The surface covered by the binder, on a hydrolase from Hymenobacter lapidiphilus, comprised strands bearing acidic and hydrophobic side chains, several loops, and a helical segment with a histidine. The binder was a nanobody of 118 residues, numbered here sequentially rather than by an antibody scheme. Every structure and binding outcome below was computed, not measured.

Target sequence: MTPNRHGNYPCPCCGFYTLETPPDNTFDICPVCFWEDDGVQLGNPTYAGGANMLSLEQARQHFAQHGSCEPGMQPHVRRPLADELPD

Starting nanobody: QVQLVESGGGLVQPGGSLRLSCAASGFTFSGSSMNWYRQVPGQGLEWVTSIASDGSTSYADSVKGRFTVSRDNPKSTVSLQMNSLKPEDTGVYYCMAITYTERIRRHWGQGTQVTVSS

Predicted starting complex, target first:
């Protein structure tokens, strides 16, 4: 996994470079979409009910349609910062 | 040592009301986002409502018009007023705080039981 020029790594859900380390069961939460890095859900993209209510596949679709990884998170998200964009 | 303690659960008849409370400590409450979830028997965890630090609210469709979330920053509490309760509202209600210190973190309470039955 390749960081952007600022040393940030992409969130598995939204793709913005919000993570300081590669997603690897860190339980870090992406501030743009609110996906929590659960290694079981990362390894099994159809598995719901981990740290996130939706599976990774469902969360990606929910983000594309609604702007957050799952219901209830929209009030908590923010737009990506300049250093969180891809190169 | 973040602590969240829910209270106010109980047994109520359909159409009744309950007010849940969540007392928070161990973090800067006014800067946090507060949420209510419920675990319904035979179903997974379900988001119910959220209240952001600026007081803006959102609700699941299943509870809109019946439930009202509010926060009291001086008392470090979030409350959930539940009106027109239905049997399908039965479950364990959890308070969840989102804190933004060095990393964004979710913190969960232990839950309070709400039972809506005749």
């Amino acid at each position: 996994m390749t960081p952007n020029r600022h040393g940030n790594y992409p969130c598995p859900c939204c793709g913005f470079y919000t993570l300081e380390t590669p997603p690897d069961n860190t339980f870090d939460i992406c501030p743009v979409c609110f996906w929590e890095d659960d290694g079981v859900q990362l390894g099994n993209p159809t598995y719901a009910g981990g740290a996130n209510m939706l599976s990774l596949e469902q969360a990606r679709q929910h983000f594309a349609q609604h702007g957050s990884c799952e219901p209830g998170m929209q009030p908590h998200v923010r737009r990506p910062l300049a250093d969180e964009l891809p190169d | 040592q973040v602590q969240l303690v829910e209270s106010g659960g109980g047994l109520v008849q359909p159409g009744g009301s309950l007010r849940l409370s969540c007392a928070a400590s161990g973090f800067t409450f006014s800067g946090s986002s507060m949420n209510w979830y419920r675990q319904v028997p035979g179903q997974g965890l379900e988001w119910v409502t959220s209240i952001a630090s600026d007081g803006s609210t959102s609700y699941a469709d299943s509870v809109k018009g019946r439930f009202t979330v509010s926060r009291d920053n001086p008392k470090s509490t979030v409350s959930l007023q539940m009106n027109s309760l239905k049997p399908e509202d039965t479950g364990v209600y959890y308070c969840m705080a989102i804190t933004y210190t060095e990393r964004i973190r979710r913190h969960w309470g232990q839950g309070t039981q709400v039972t809506v039955s005749s």

In the starting model, the nanobody's CDR3 lay against target Asp28, Ile29, Pro31, Phe34 and Glu36. CDR1 met target His76, while CDR2 and the framework reached Met53, Pro71 and Gly72. Each variant was built on and compared with the baseline, the best design up to that point.

The first variant changed arginine 103 to lysine in CDR3, where the arginine lay against target Asp28 and formed a salt bridge with it. The predicted outcome for engagement of the target was an improvement, and this became the baseline. Lysine kept the same interactions, which left its advantage unexplained.

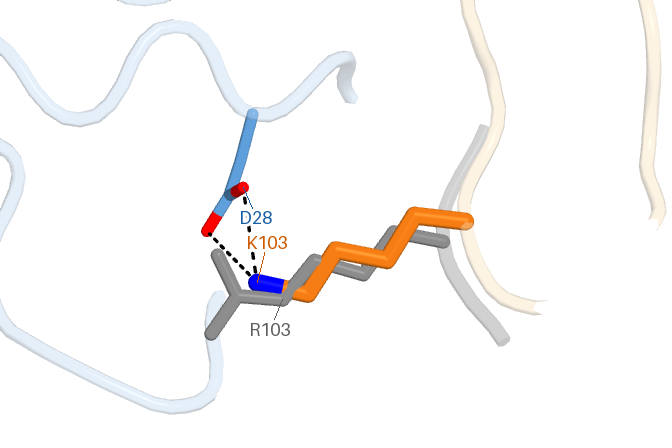
Arginine 103 to lysine beside Asp28, with the old side chain gray, the new one orange and target residues blue. Throughout, dashed lines are the polar contacts of just the one model drawn; the description keeps to bonds found in a majority of the models.

Changing lysine 103 to histidine altered that same partner of target Asp28. Weaker binding was computed. Histidine only grazed the aspartate; being shorter and mostly uncharged, it was probably unable to sustain the salt bridge.

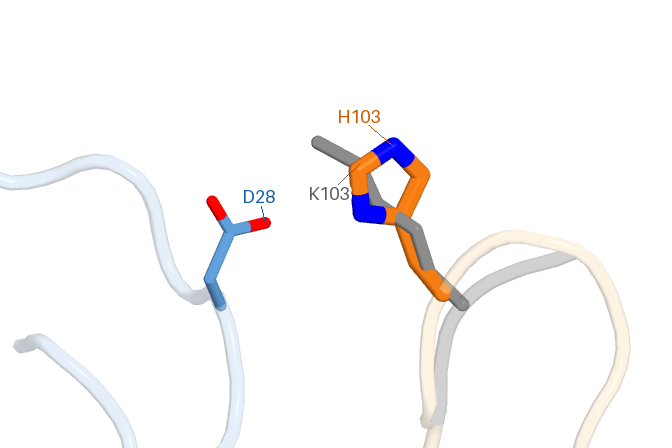
Lysine 103 to histidine, beside target Asp28.

Another variant changed lysine 103 to leucine, again opposite target Asp28. Predicted binding deteriorated sharply. Leucine made little contact, presumably because a hydrocarbon side chain offers a carboxylate neither charge nor hydrogen bonds.

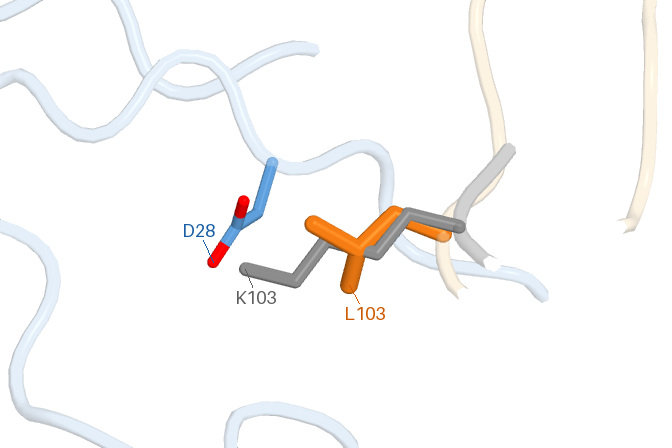
Lysine 103 to leucine, beside target Asp28.

Replacing the same salt-bridging residue, lysine 103, with glutamine was a large loss for predicted binding. Glutamine hardly reached target Asp28, suggesting that polarity could not substitute for positive charge.

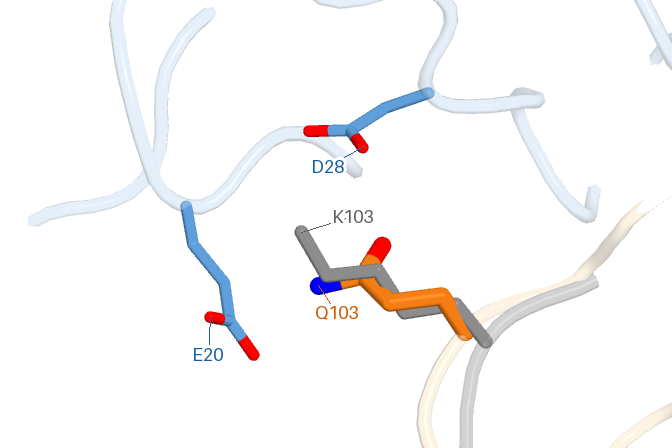
Lysine 103 to glutamine, with target Glu20 and Asp28.

Next came isoleucine 104 to valine, at a CDR3 position nestled against target Ile29, Pro31 and Phe34. The modelled outcome was a large loss, and the nanobody could not be placed reliably. Valine is only one carbon smaller, so this hydrophobic patch may have required a close fit.

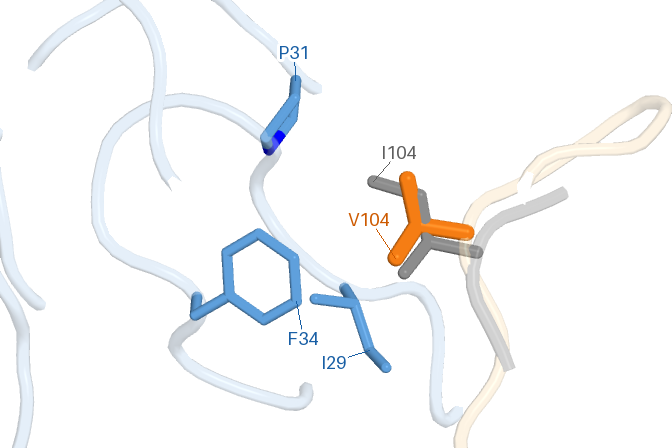
Isoleucine 104 to valine, with target Ile29, Pro31 and Phe34.

Serine 33 to tyrosine altered a CDR1 residue that touched target His76 and hydrogen-bonded to it. The calculation gave weaker binding. Tyrosine rested on target Pro75 and His76 and bonded to the Gly72 backbone, while binder Tyr37 and Tyr100 gained hydrogen bonds to target Glu70 and His76, respectively. However, binder Asn35 lost its bond to His76, and Ser50 its bond to Gly72. The bulky ring apparently displaced interactions worth more than those it brought.

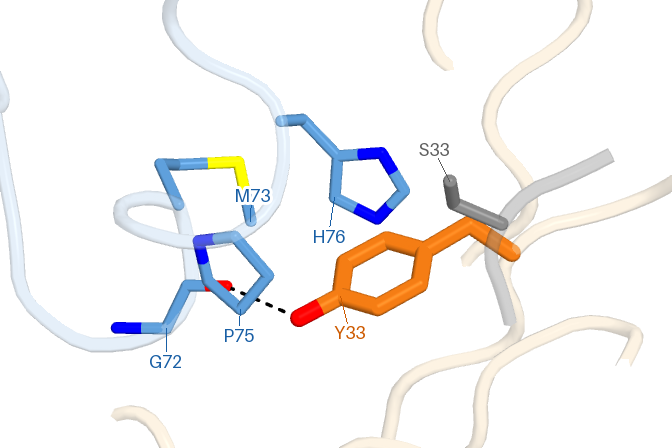
Serine 33 to tyrosine, with target Gly72, Met73, Pro75 and His76.

One variant combined serine 50 to glutamine with isoleucine 104 to methionine. The serine, in CDR2, had bonded to the target's Gly72 backbone, and the isoleucine had covered Ile29, Pro31 and Phe34. Predicted binding deteriorated greatly. Glutamine kept the backbone bond and added one to target His76, which lost its bond to binder Asn35. Methionine touched target Ile29, Phe34 and His76 but left Pro31. These and other rearrangements may have spoiled the fit, although neither replacement could be blamed individually.

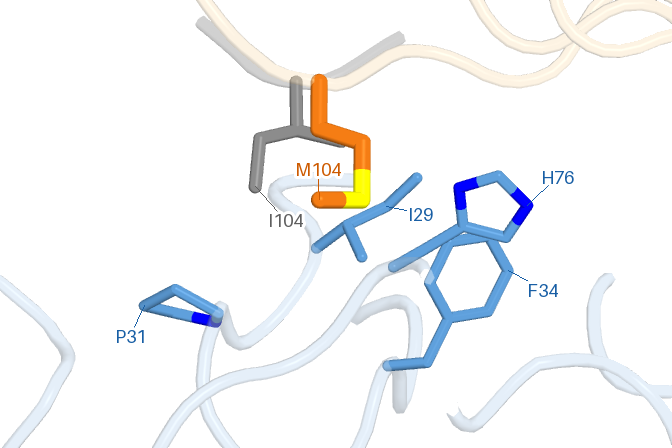
Isoleucine 104 to methionine, with target Ile29, Pro31, Phe34 and His76.

Lysine 103 to alanine shortened the side chain paired with target Asp28. This was a loss for predicted binding. Alanine made no persistent contact, again pointing to a need for charge, though the contacts did not reveal why it cost less than leucine or glutamine.

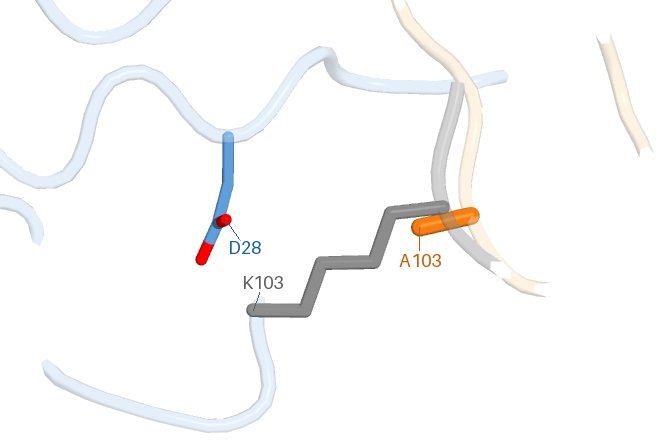
Lysine 103 to alanine, beside target Asp28.

Methionine 96 to lysine changed a residue at the base of CDR3 that only brushed target Met73. The predicted outcome was a large loss, with no dependable binding arrangement. A charge may have been poorly tolerated in these nonpolar surroundings.

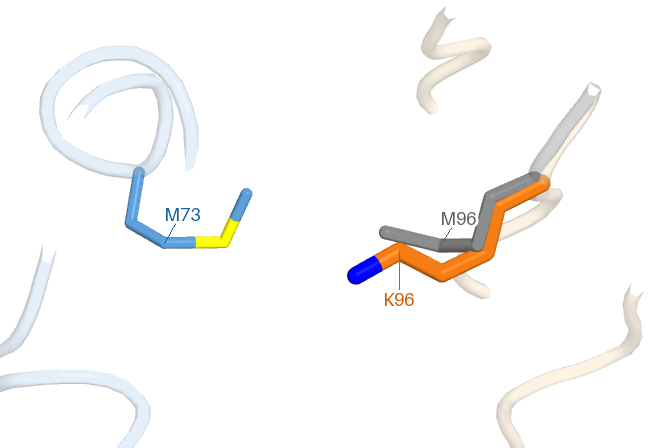
Methionine 96 to lysine near target Met73, with the variant superimposed on the earlier design's pose.

Methionine 96 to valine was then tried at the same position beside target Met73. Weaker binding was computed. Valine had no lasting contact with the target, and binder Ser33, Ser50 and Arg106 lost interactions with His76, Gly72 and Ile29, respectively. The long, nonpolar methionine perhaps supported its neighbors.

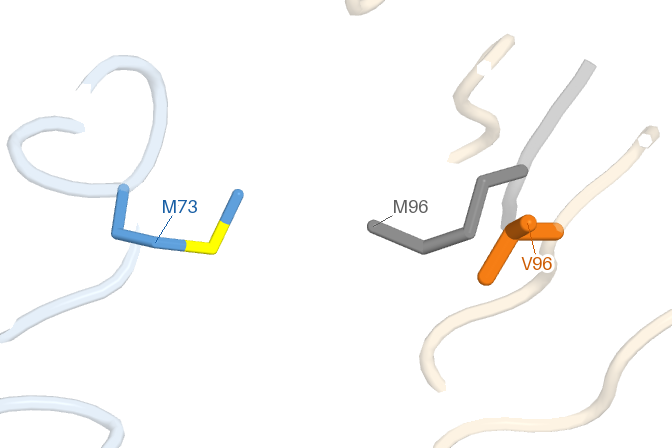
Methionine 96 to valine, near target Met73.

Serine 58 to glycine was paired with tyrosine 100 to proline. The CDR2 serine had grazed target Pro75, and the CDR3 tyrosine had rested on Phe34. Predicted binding deteriorated severely, and no credible complex emerged. Glycine loosens a backbone and proline constrains it, so either could have distorted its loop.

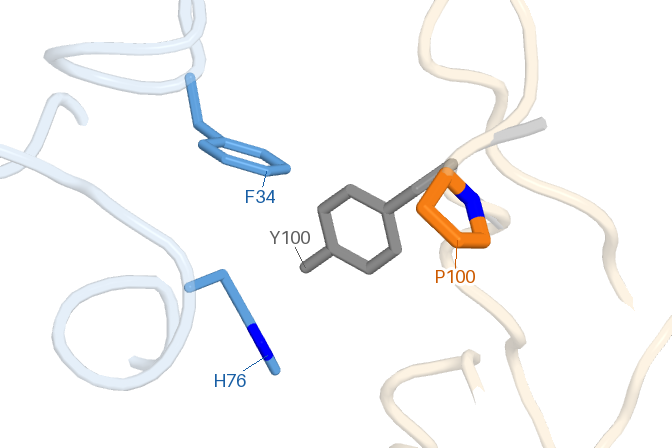
Tyrosine 100 to proline, with target Phe34 and His76.

Another pair was serine 58 to tyrosine and isoleucine 98 to leucine. The serine lay just within reach of target Pro75, while the CDR3 isoleucine contacted Phe34, Met73 and His76. The pair was a gain for predicted binding and formed the new baseline. Tyrosine settled against Pro75, and leucine retained Phe34 and His76, although binder Ser33 drew back from His76 and Ser50 lost its bond to Gly72. Aromatic rings pack well on proline, a plausible source of the gain, but neither replacement was tested alone.

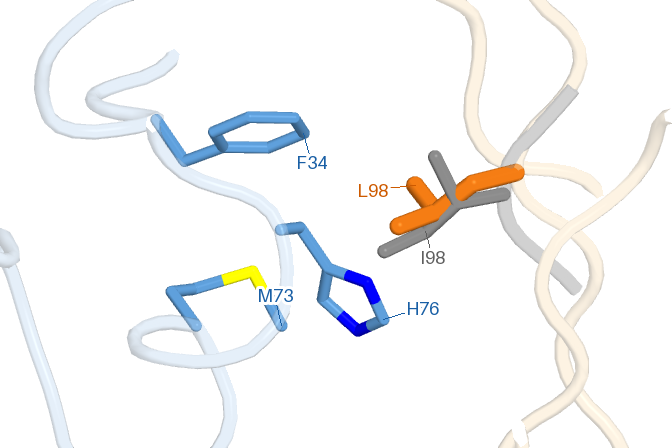
Isoleucine 98 to leucine, with target Phe34, Met73 and His76.

Asparagine 35 to proline replaced a CDR1 residue hydrogen-bonded to target His76. The modelled outcome was a large loss. Proline still touched the histidine but could not bond to it, and a new bond from binder Ser50 to His76 evidently did not compensate. Proline may also have strained the nanobody's backbone.

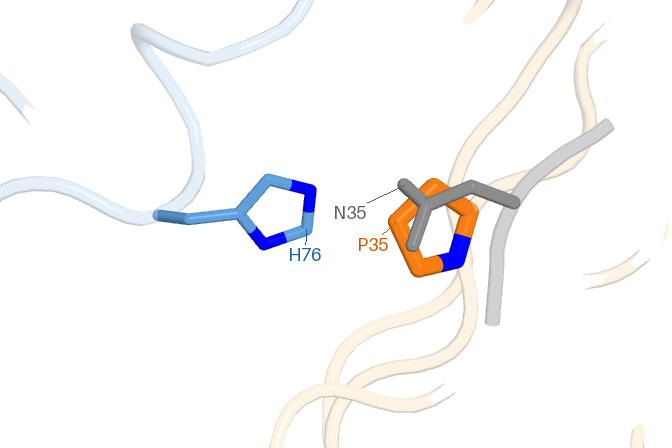
Asparagine 35 to proline, beside target His76.

Serine 33 to leucine was combined with tyrosine 100 to tryptophan. In this baseline, both original residues only skimmed target His76, and the tyrosine also Phe34. Much weaker binding was computed, without a trustworthy placement. Both replacements added bulk and may have crowded the histidine, but their effects could not be separated.

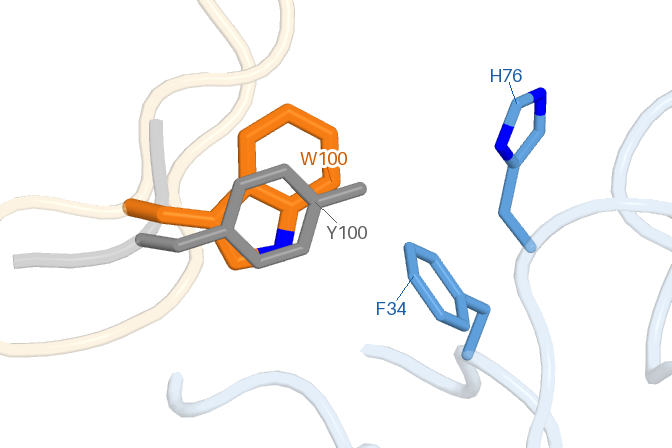
Tyrosine 100 to tryptophan, with target Phe34 and His76.

Arginine 105 to glutamine altered the other CDR3 residue salt-bridged to target Asp28. Predicted binding deteriorated markedly. Glutamine merely brushed target Ile29, suggesting that the aspartate was best served by a positive charge here as well as at binder position 103.

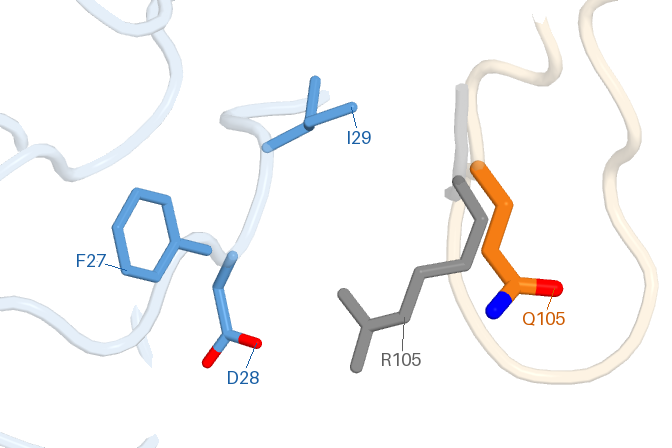
Arginine 105 to glutamine, with target Phe27, Asp28 and Ile29.

Alanine 52 to leucine enlarged a CDR2 residue that had no consistent contact with the target. It was a gain for predicted binding and was retained. Leucine lightly touched target Pro75 and His76, perhaps filling space at the rim, though such faint contact explained little.

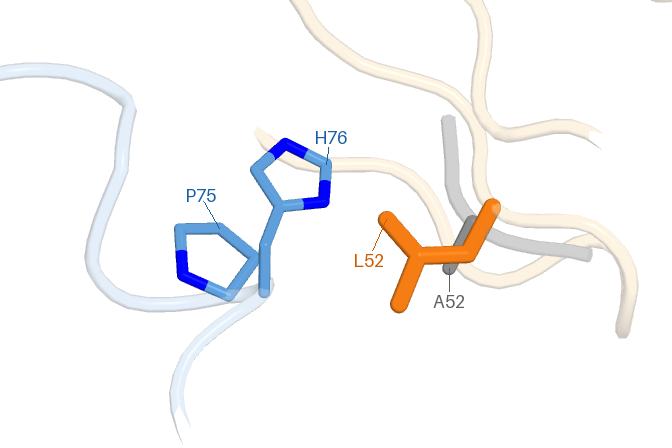
Alanine 52 to leucine, with target Pro75 and His76.

The best design thus carried Leu52, Tyr58, Leu98 and Lys103. Its interface was modelled with confidence, and its predicted binding was far better than that of the starting nanobody.

Final nanobody: QVQLVESGGGLVQPGGSLRLSCAASGFTFSGSSMNWYRQVPGQGLEWVTSILSDGSTYYADSVKGRFTVSRDNPKSTVSLQMNSLKPEDTGVYYCMALTYTEKIRRHWGQGTQVTVSS

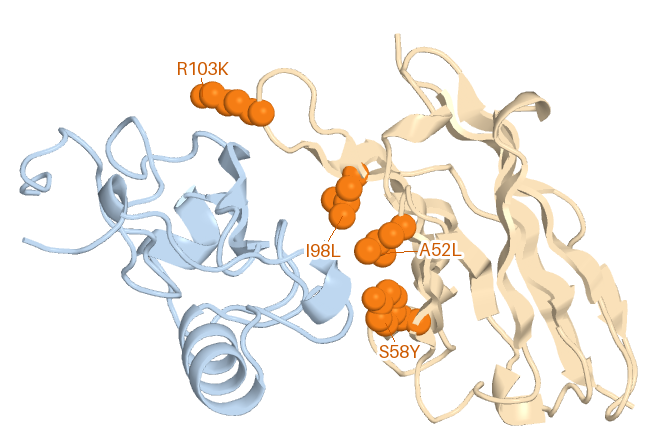
The final complex, with the target pale blue, the binder pale orange and side chains that differ from the start as orange spheres.

Overall, the predictions favored long, positively charged side chains facing the target's acids: binder Lys103 and Arg105 at Asp28, and Arg106 at Glu36. They favored close hydrophobic packing beside these, with binder Ile104 on target Ile29, Pro31 and Phe34, and Leu98 on Phe34 and His76. Around the target's helix, the preferred arrangement had binder Asn35 hydrogen-bonded to His76, Tyr58 on Pro75 and Leu52 nearby. Framework Tyr37 and Leu45 covered target Met53, and Trp47 met Gly72, though these were never varied. The changes to avoid, on the same predictions, were neutral residues at binder positions 103 and 105, a smaller residue at 104, a charged or shorter one at 96, tyrosine at 33 and proline at 35.